The target was a radical SAM protein from Microbacterium.

Target sequence: LTVDEIVRIARVAAADGITTFRLTGGEPLLRADIVEVVRRLAGVTGADGRPVQVAMTTNGIRLPQLLPALVEAGLDRLNISIDTL

Starting binder sequence: QNHIHEEIDIMISALPEESRRFIVKASEIAGKAKTKDEMQDGFQKLAKKYPEQANELIDLVKEILEKYSDEELKQLGPRVLYIVLQFVLVNN

Here is the predicted structure of the unmutated complex.
Amino acid sequence: LTVDEIVRIARVAAADGITTFRLTGGEPLLRADIVEVVRRLAGVTGADGRPVQVAMTTNGIRLPQLLPALVEAGLDRLNISIDTL
Amino acid sequence: QNHIHEEIDIMISALPEESRRFIVKASEIAGKAKTKDEMQDGFQKLAKKYPEQANELIDLVKEILEKYSDEELKQLGPRVLYIVLQFVLVNN
């Protein structure tokens, strides 16, 4: 899915009361647009008027290069998992 | 209106048998999962085992997004939207 498609589903879901989005699956840091994905998701407002929380589970390999940008984009929680390799 | 549920059922019925079976397996995972993490873990494992069917389901999601407005998508209800979101977040 493109970033626009992901954000669209997230907006509709947040309007229905979902408050936290966790990016996982393959390896989210392999997406070229992952910082934009996080930024756009962090801009989504939940049904209660508060911003949604954005979390990520990653293998951590690309994290040193990307963590400052991810935090600036609004990443709220991070789990590092060797098992997702 | 409830058009969207009926139209999506028709779209699903037109898929190959293997893709329909994949959707049934994903639905079972969603129904048994007690947490978001459990649902995502189940979807990740399922998609890794059947990557072609996972891609076909992602393509169906793209078709639905192209066809329906945000207000129509909201008619799917919070449970369906939640389940779809968890599958999408696993297949990034």

All structures and binding changes described here were predicted by computation, not observed in experiments.

The first mutant, S69D+G77R, scored below the starting binder, which remained the baseline. Both original residues lay in binder loops, where S69 grazed the target's R8 and G77 its D16. The new charges were opposite to those neighbours, yet the mutant could not be placed reliably on the target, so no contacts were available to explain the result.

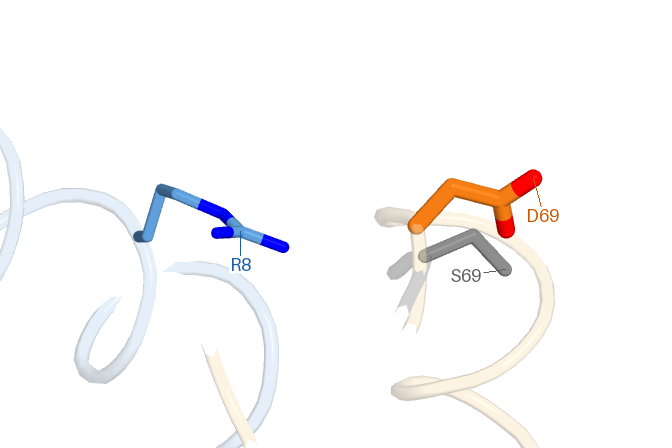
S69D beside target R8, with the old side chain in gray, the new one in orange and the target in blue. These views use one predicted model apiece and draw its polar contacts as dashes; the text goes by what most predictions agree on, which may be fewer bonds.

P78H was predicted to strengthen binding. In helix 6 of the binder, proline had simply rested against the target's D16. Histidine hydrogen-bonded to both the side chain and backbone of D16 and also reached target I18. Nearby, binder L73 gained contact with target V12, and binder L81 with D16. Unlike proline, histidine has a ring that can donate hydrogen bonds, which probably suited a site with an acid beside a hydrophobic residue. This mutant became the baseline.

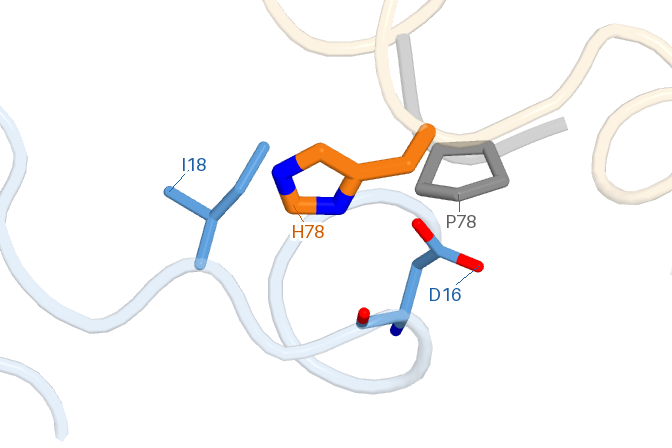
P78H with target residues D16 and I18.

L65I+K74E scored far below the baseline. L65, in binder helix 4, had lain against the target's E5 and I9 while its backbone hydrogen-bonded to target R8. K74, in binder helix 5, had only brushed target V12 and A15. No dependable complex emerged for the mutant. Isoleucine's branching near the backbone may have spoiled the fit, or glutamate may have been repelled by the target's nearby D16, but the two effects could not be separated.

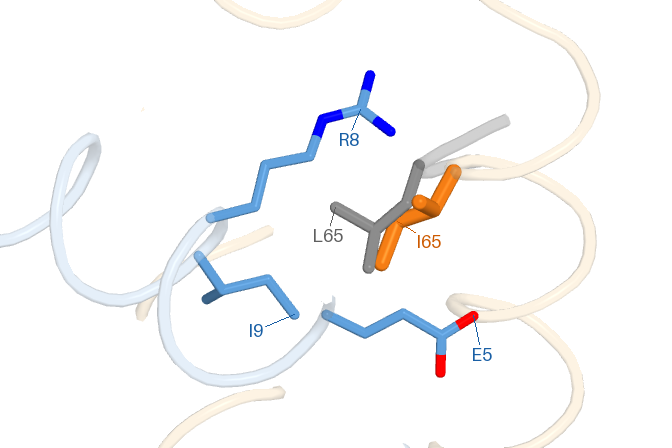
L65I with target residues E5, R8 and I9.

On its own, L65Y was predicted to weaken binding greatly. With tyrosine replacing the leucine that met the target's E5 and I9, the binder had no convincing docked position. The backbone hydrogen bond to target R8 did not in principle require leucine, so the likelier problem was a large, rigid ring in a space suited to a smaller aliphatic group.

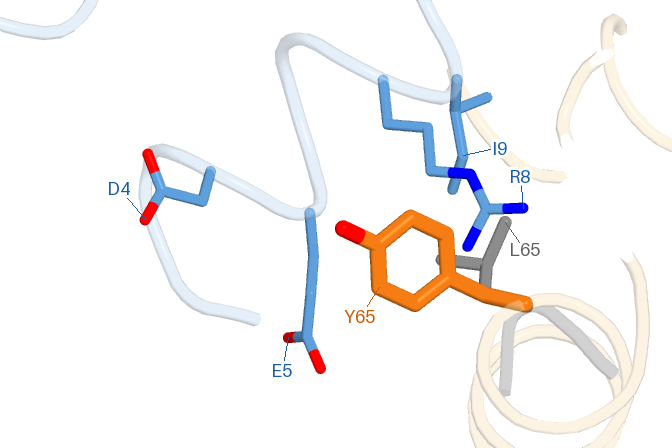
L65Y alongside D4, E5, R8 and I9 of the target.

The pair V61W+S69Y was predicted to diminish binding. V61, in binder helix 4, had made marginal contact with target I9, and tryptophan found no consistent partner on the target despite its size. In the binder loop, Y69 skimmed target R8 much as serine had. The added bulk thus brought no new packing, although these faint contacts did not reveal the cause of the decline.

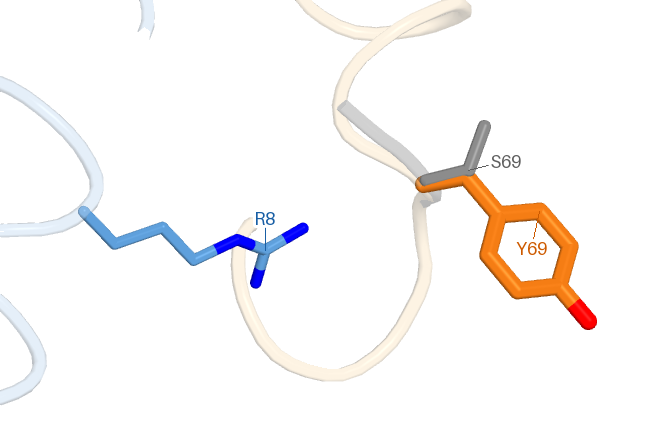
S69Y next to the target's R8.

For K36Y+L73Y, predicted binding weakened sharply. K36, in binder helix 3, had hardly reached target T20, whereas L73, in helix 5, had sat against target V12. The mutant's placement was uncertain. A tyrosine at position 73 may have crowded the hydrophobic contact with V12, but K36Y could also have been responsible.

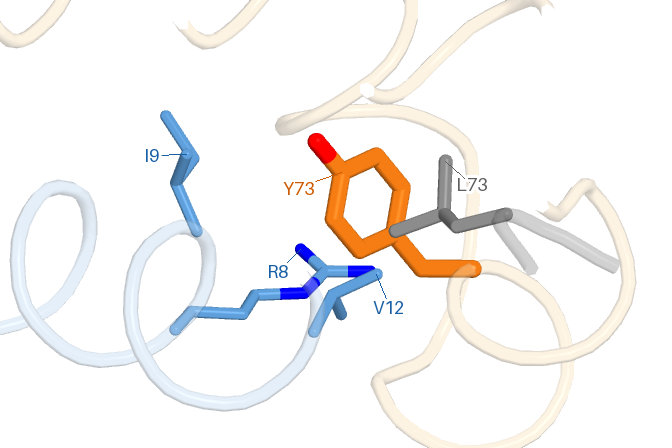
L73Y with target residues R8, I9 and V12.

K36R scored about level with the baseline and was not retained. Where lysine had just reached the target's T20, arginine lay against its R22, bringing two positive charges together. The added packing and the repulsion may have roughly cancelled, a reminder that an extra contact need not be a net gain.

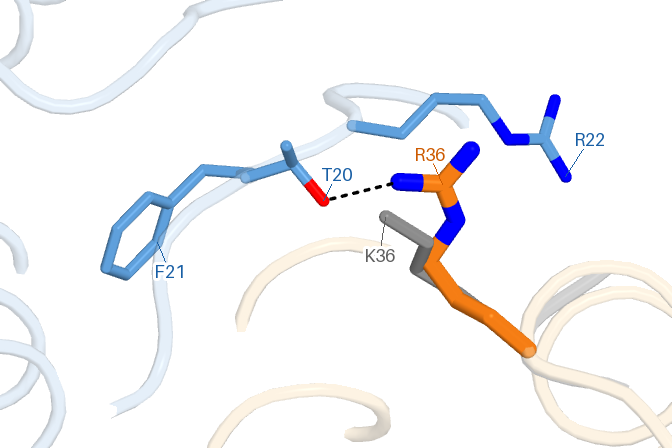
K36R near T20, F21 and R22 of the target.

Q40T was predicted to diminish binding severely. From binder helix 3, glutamine had hydrogen-bonded to the backbone of R22, in a target strand, and leaned against target T24. The threonine mutant gave no trustworthy complex. Threonine can also form hydrogen bonds, but it was probably too short to span the same gap, and it is less favorable in a helix.

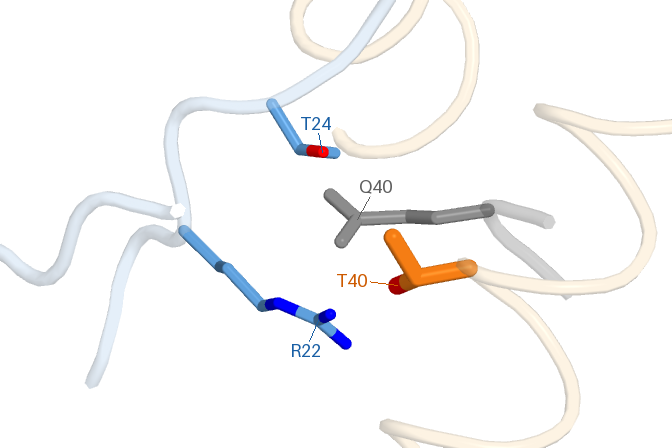
Q40T with target residues R22 and T24.

K62R+K74L was predicted to boost binding greatly. In binder helix 4, R62 kept lysine's packing against the target's L1 and E5 and added a salt bridge to E5. In helix 5, L74 settled against target V12, A15 and D16, where lysine had made only glancing contact. Binder H78 lost its hydrogen bond to the D16 backbone, and binder L85 its contact with target I9. The new charge pair and fuller cover of a largely nonpolar patch plausibly outweighed those losses, though neither mutation was tested alone. Both were carried into the baseline.

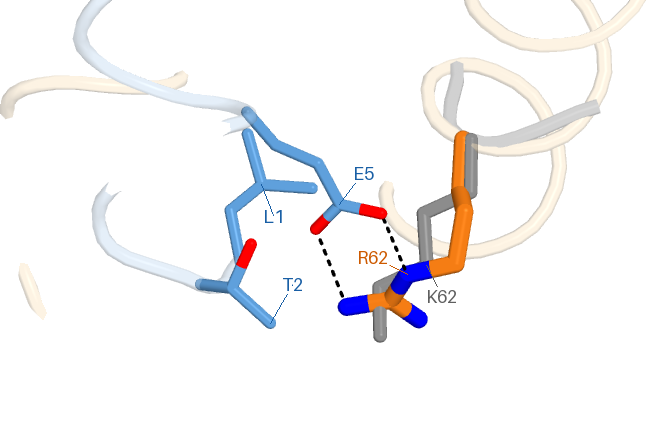
K62R with L1, T2 and E5 of the target.

V90Y scored far below this new baseline. Valine, in binder helix 6, had fitted against G25 in a target loop, whereas tyrosine held no lasting contact with the target. Binder Q40 also lost its hydrogen bond to the backbone of target R22 and its packing against T24, although binder L65 gained contact with target R8. Glycine allows a close approach, and a bulky ring there may have disturbed the neighbouring interface.

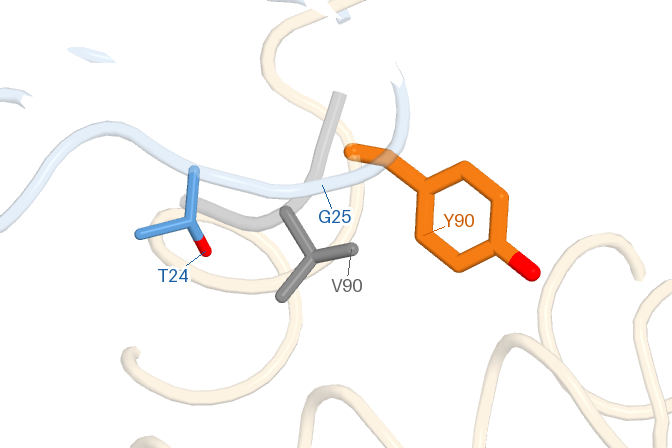
V90Y beside target residues T24 and G25.

With L89F, binding was predicted to weaken substantially. Leucine, in binder helix 6, had nestled against the target's F21 and R22 and shared a backbone-to-backbone hydrogen bond with T24. Phenylalanine instead met target L23, T24, R31 and V37, and the backbone bond moved to G26. Along the same helix, binder L81 traded target D16 for A13, binder V88 traded target I9 for I6, and binder V90 lost target G25. The larger ring appeared to shift the helix into a less favorable position, despite finding new partners itself.

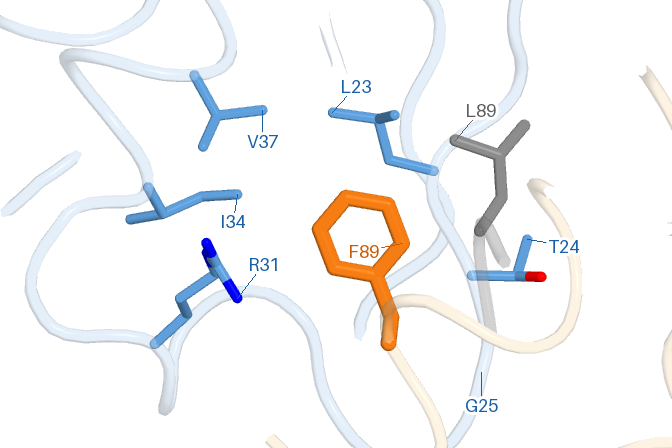
L89F, with the old binder laid onto the new pose, among target residues L23, T24, G25, R31, I34 and V37.

K36Y+L74I also scored far below the baseline. Binder K36 had been at the fringe of target T20 and R22, while binder L74 had covered target V12, A15 and D16. The mutant had no well-defined binding arrangement. Isoleucine is as hydrophobic as leucine but differently branched, and may have fitted this patch poorly. However, K36Y had now appeared in two unfavorable pairs and could not be excluded as the cause.

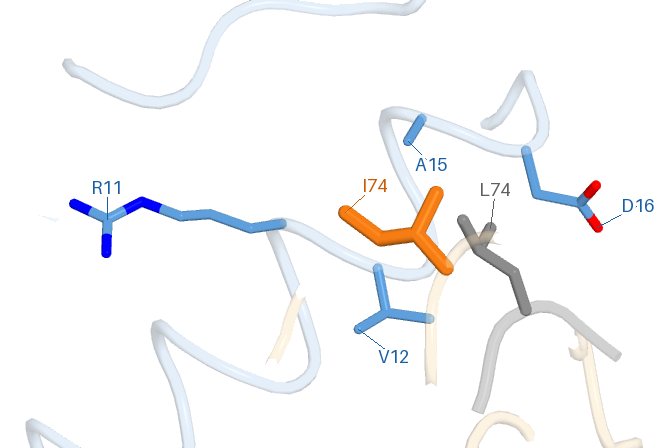
L74I with the target's R11, V12, A15 and D16.

Q40L was predicted to weaken binding greatly. Leucine approaches glutamine in size but lacks the amide that had bonded to the backbone of target R22, and the mutant could not be docked with confidence. Taken with Q40T, this suggested that binder position 40 needed both reach and hydrogen-bonding ability, since neither a short polar group nor a hydrophobic one substituted for glutamine.

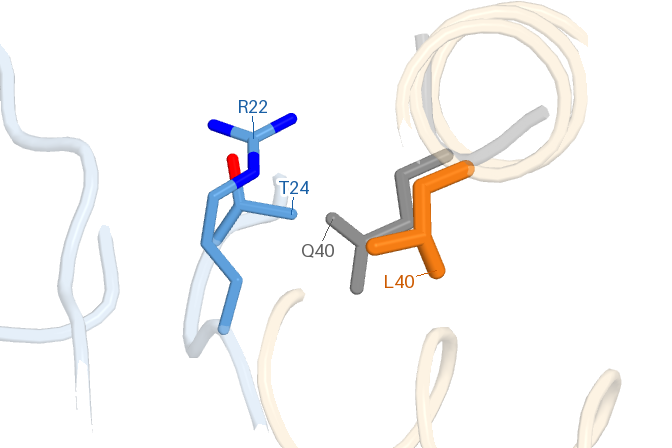
Q40L, with the mutant laid onto the earlier design's pose, beside target R22 and T24.

Y82H scored below the baseline. Tyrosine, in binder helix 6, had pressed against the target's I18, which histidine scarcely reached. The smaller, more polar ring probably covered this hydrophobic side chain less well. Histidine had found an acidic partner at binder position 78, but made no such bond here.

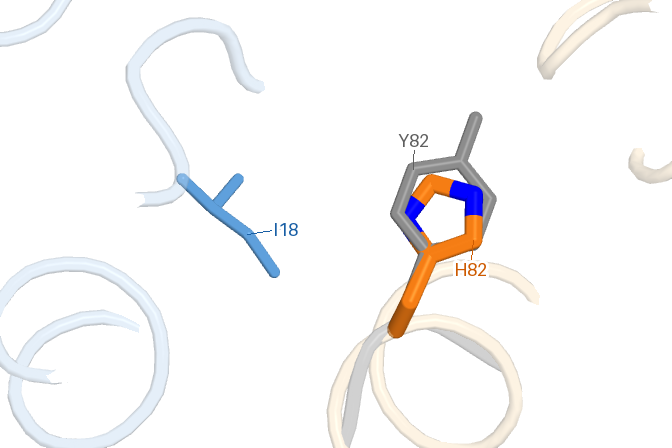
Y82H next to target I18.

D37E+I58L was predicted to strengthen binding. In binder helix 3, the salt bridge from D37 to the target's R22 gave way to packing between E37 and that arginine. In helix 4, L58 made lighter contact with target L1 than isoleucine had. These contacts did not readily explain the gain. Glutamate and leucine both favor helices more than the residues they replaced, which may have helped, but neither mutation could be credited separately. Both joined the baseline.

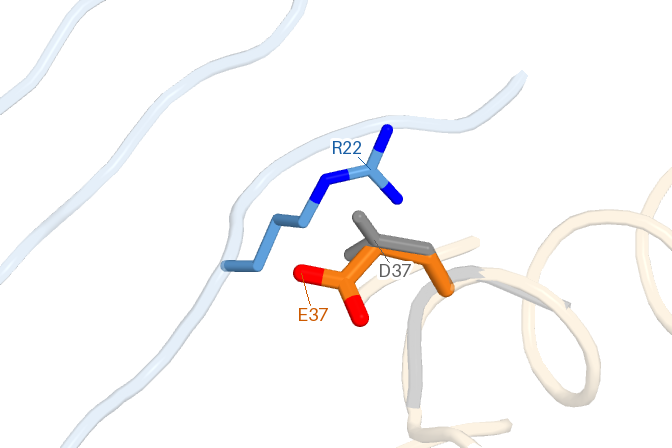
D37E with the target's R22.

L65Y+L89V scored far below the updated baseline. The mutations replaced two binder leucines, one against target E5 and I9 and the other against target F21 and R22, and left no reliable model of the complex. Because L65Y had already been very unfavorable alone, this pair revealed little about the valine.

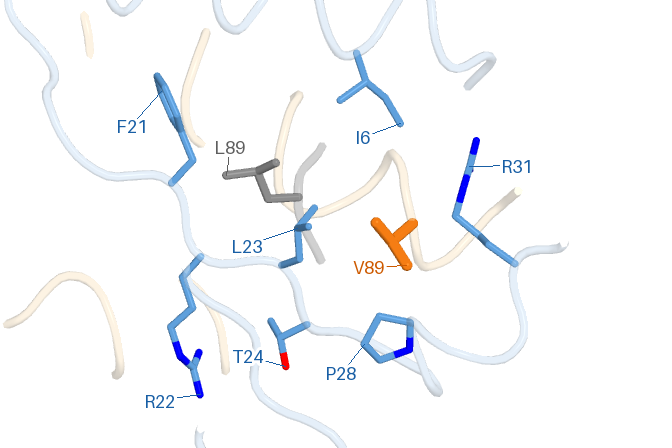
L89V, with the mutant laid onto the earlier design's pose, among target residues including F21, R22, L23 and T24.

By itself, L89V was predicted to diminish binding sharply. Even with binder L65 intact, the binding position was unresolved. Valine was probably too short to reproduce leucine's packing against the target's F21 and R22. As the larger phenylalanine had also fared badly, the site appeared to select for size and shape as well as hydrophobicity.

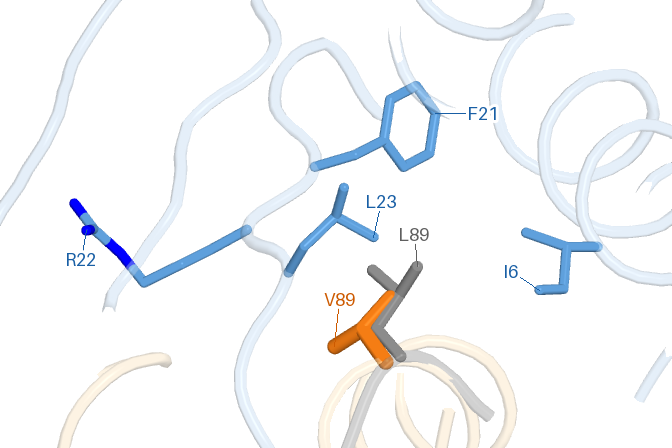
L89V with target residues I6, F21, R22 and L23.

The combination L73I+H78A scored far below the baseline. Binder I73 only grazed the target's R8 and V12, where leucine had packed against V12. Binder A78 bonded to target D16 through its backbone, but lacked histidine's side-chain hydrogen bond and its packing against D16 and I18. Elsewhere, binder L74 lost target A15, and binder Q40 lost a hydrogen bond to the side chain of target R22. Binder E37 exchanged packing for a salt bridge with R22, and binder L65 and L85 gained contacts with target R8 and I9, respectively. Thinner packing from V12 to I18 of the target probably outweighed these gains, with each mutation's share unknown.

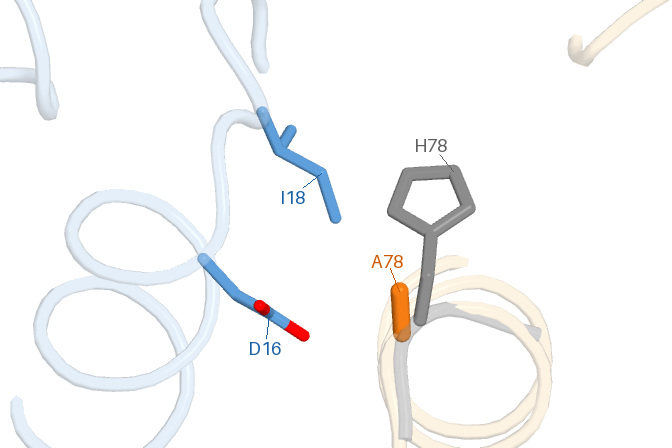
H78A beside D16 and I18 of the target.

K36E+Q44R was predicted to weaken binding. Both positions lay in binder helix 3. In the baseline, K36 hydrogen-bonded to target T20, whereas glutamate merely brushed T20 and R22. R44 stayed against target G25 but lost glutamine's hydrogen bond to its backbone. Target R22 also lost its packing with binder E37 and its side-chain bond with binder Q40, while binder N92 gained a bond to the backbone of target T24. The loss of polar contacts along helix 3 was a plausible cause, though it could not be assigned to either mutation.

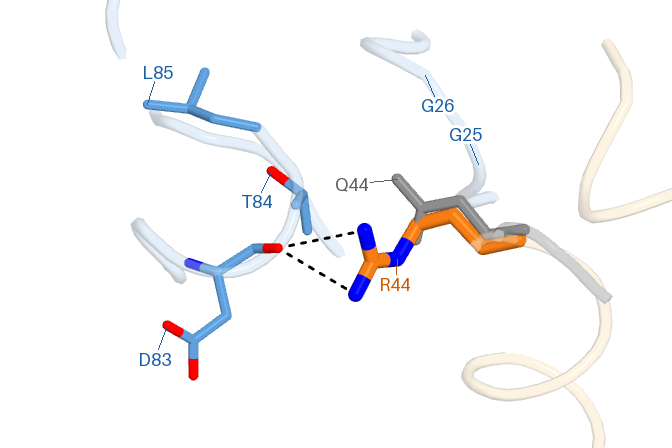
Q44R with target residues G25, G26, D83, T84 and L85.

The best design overall carried D37E+I58L+K62R+K74L+P78H. It scored far above the starting binder, and its interface was predicted with confidence.

Final binder sequence: QNHIHEEIDIMISALPEESRRFIVKASEIAGKAKTKEEMQDGFQKLAKKYPEQANELLDLVREILEKYSDEELLQLGHRVLYIVLQFVLVNN

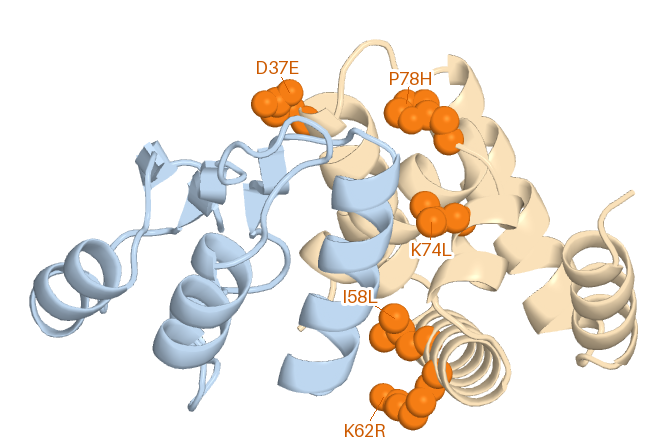
The whole final complex, with the target in pale blue, the binder in pale orange and the side chains that differ from the start as orange spheres.

Against this target, the predictions favored closely fitted hydrophobic side chains bordered by polar groups long enough to reach their partners. Single mutations gave the clearest support to binder L65 against target E5 and I9, binder L89 against target F21 and R22, a compact V90 against target G25, and the broad ring of Y82 against target I18. Among the binder's polar residues, they supported glutamine at 40, bonded to the backbone of target R22, and histidine at 78, bonded to target D16.

On the less direct evidence of paired mutations, the predictions also favored binder leucines at 73 and 74 over the patch around target V12, arginine at 62 opposite target E5, glutamine at 44 beside the backbone of target G25, and E37 together with L58. Binder D70 formed a salt bridge with target R8, and binder L81, L85 and V88 extended the hydrophobic face, but these positions were never varied.

The changes to avoid in the binder, according to the predictions, were aromatic bulk at 65, 89 or 90, smaller side chains at 82 or 89, and loss of the long amide at 40. Extra size or charge at the margins brought no predicted benefit unless it came with a well-matched contact.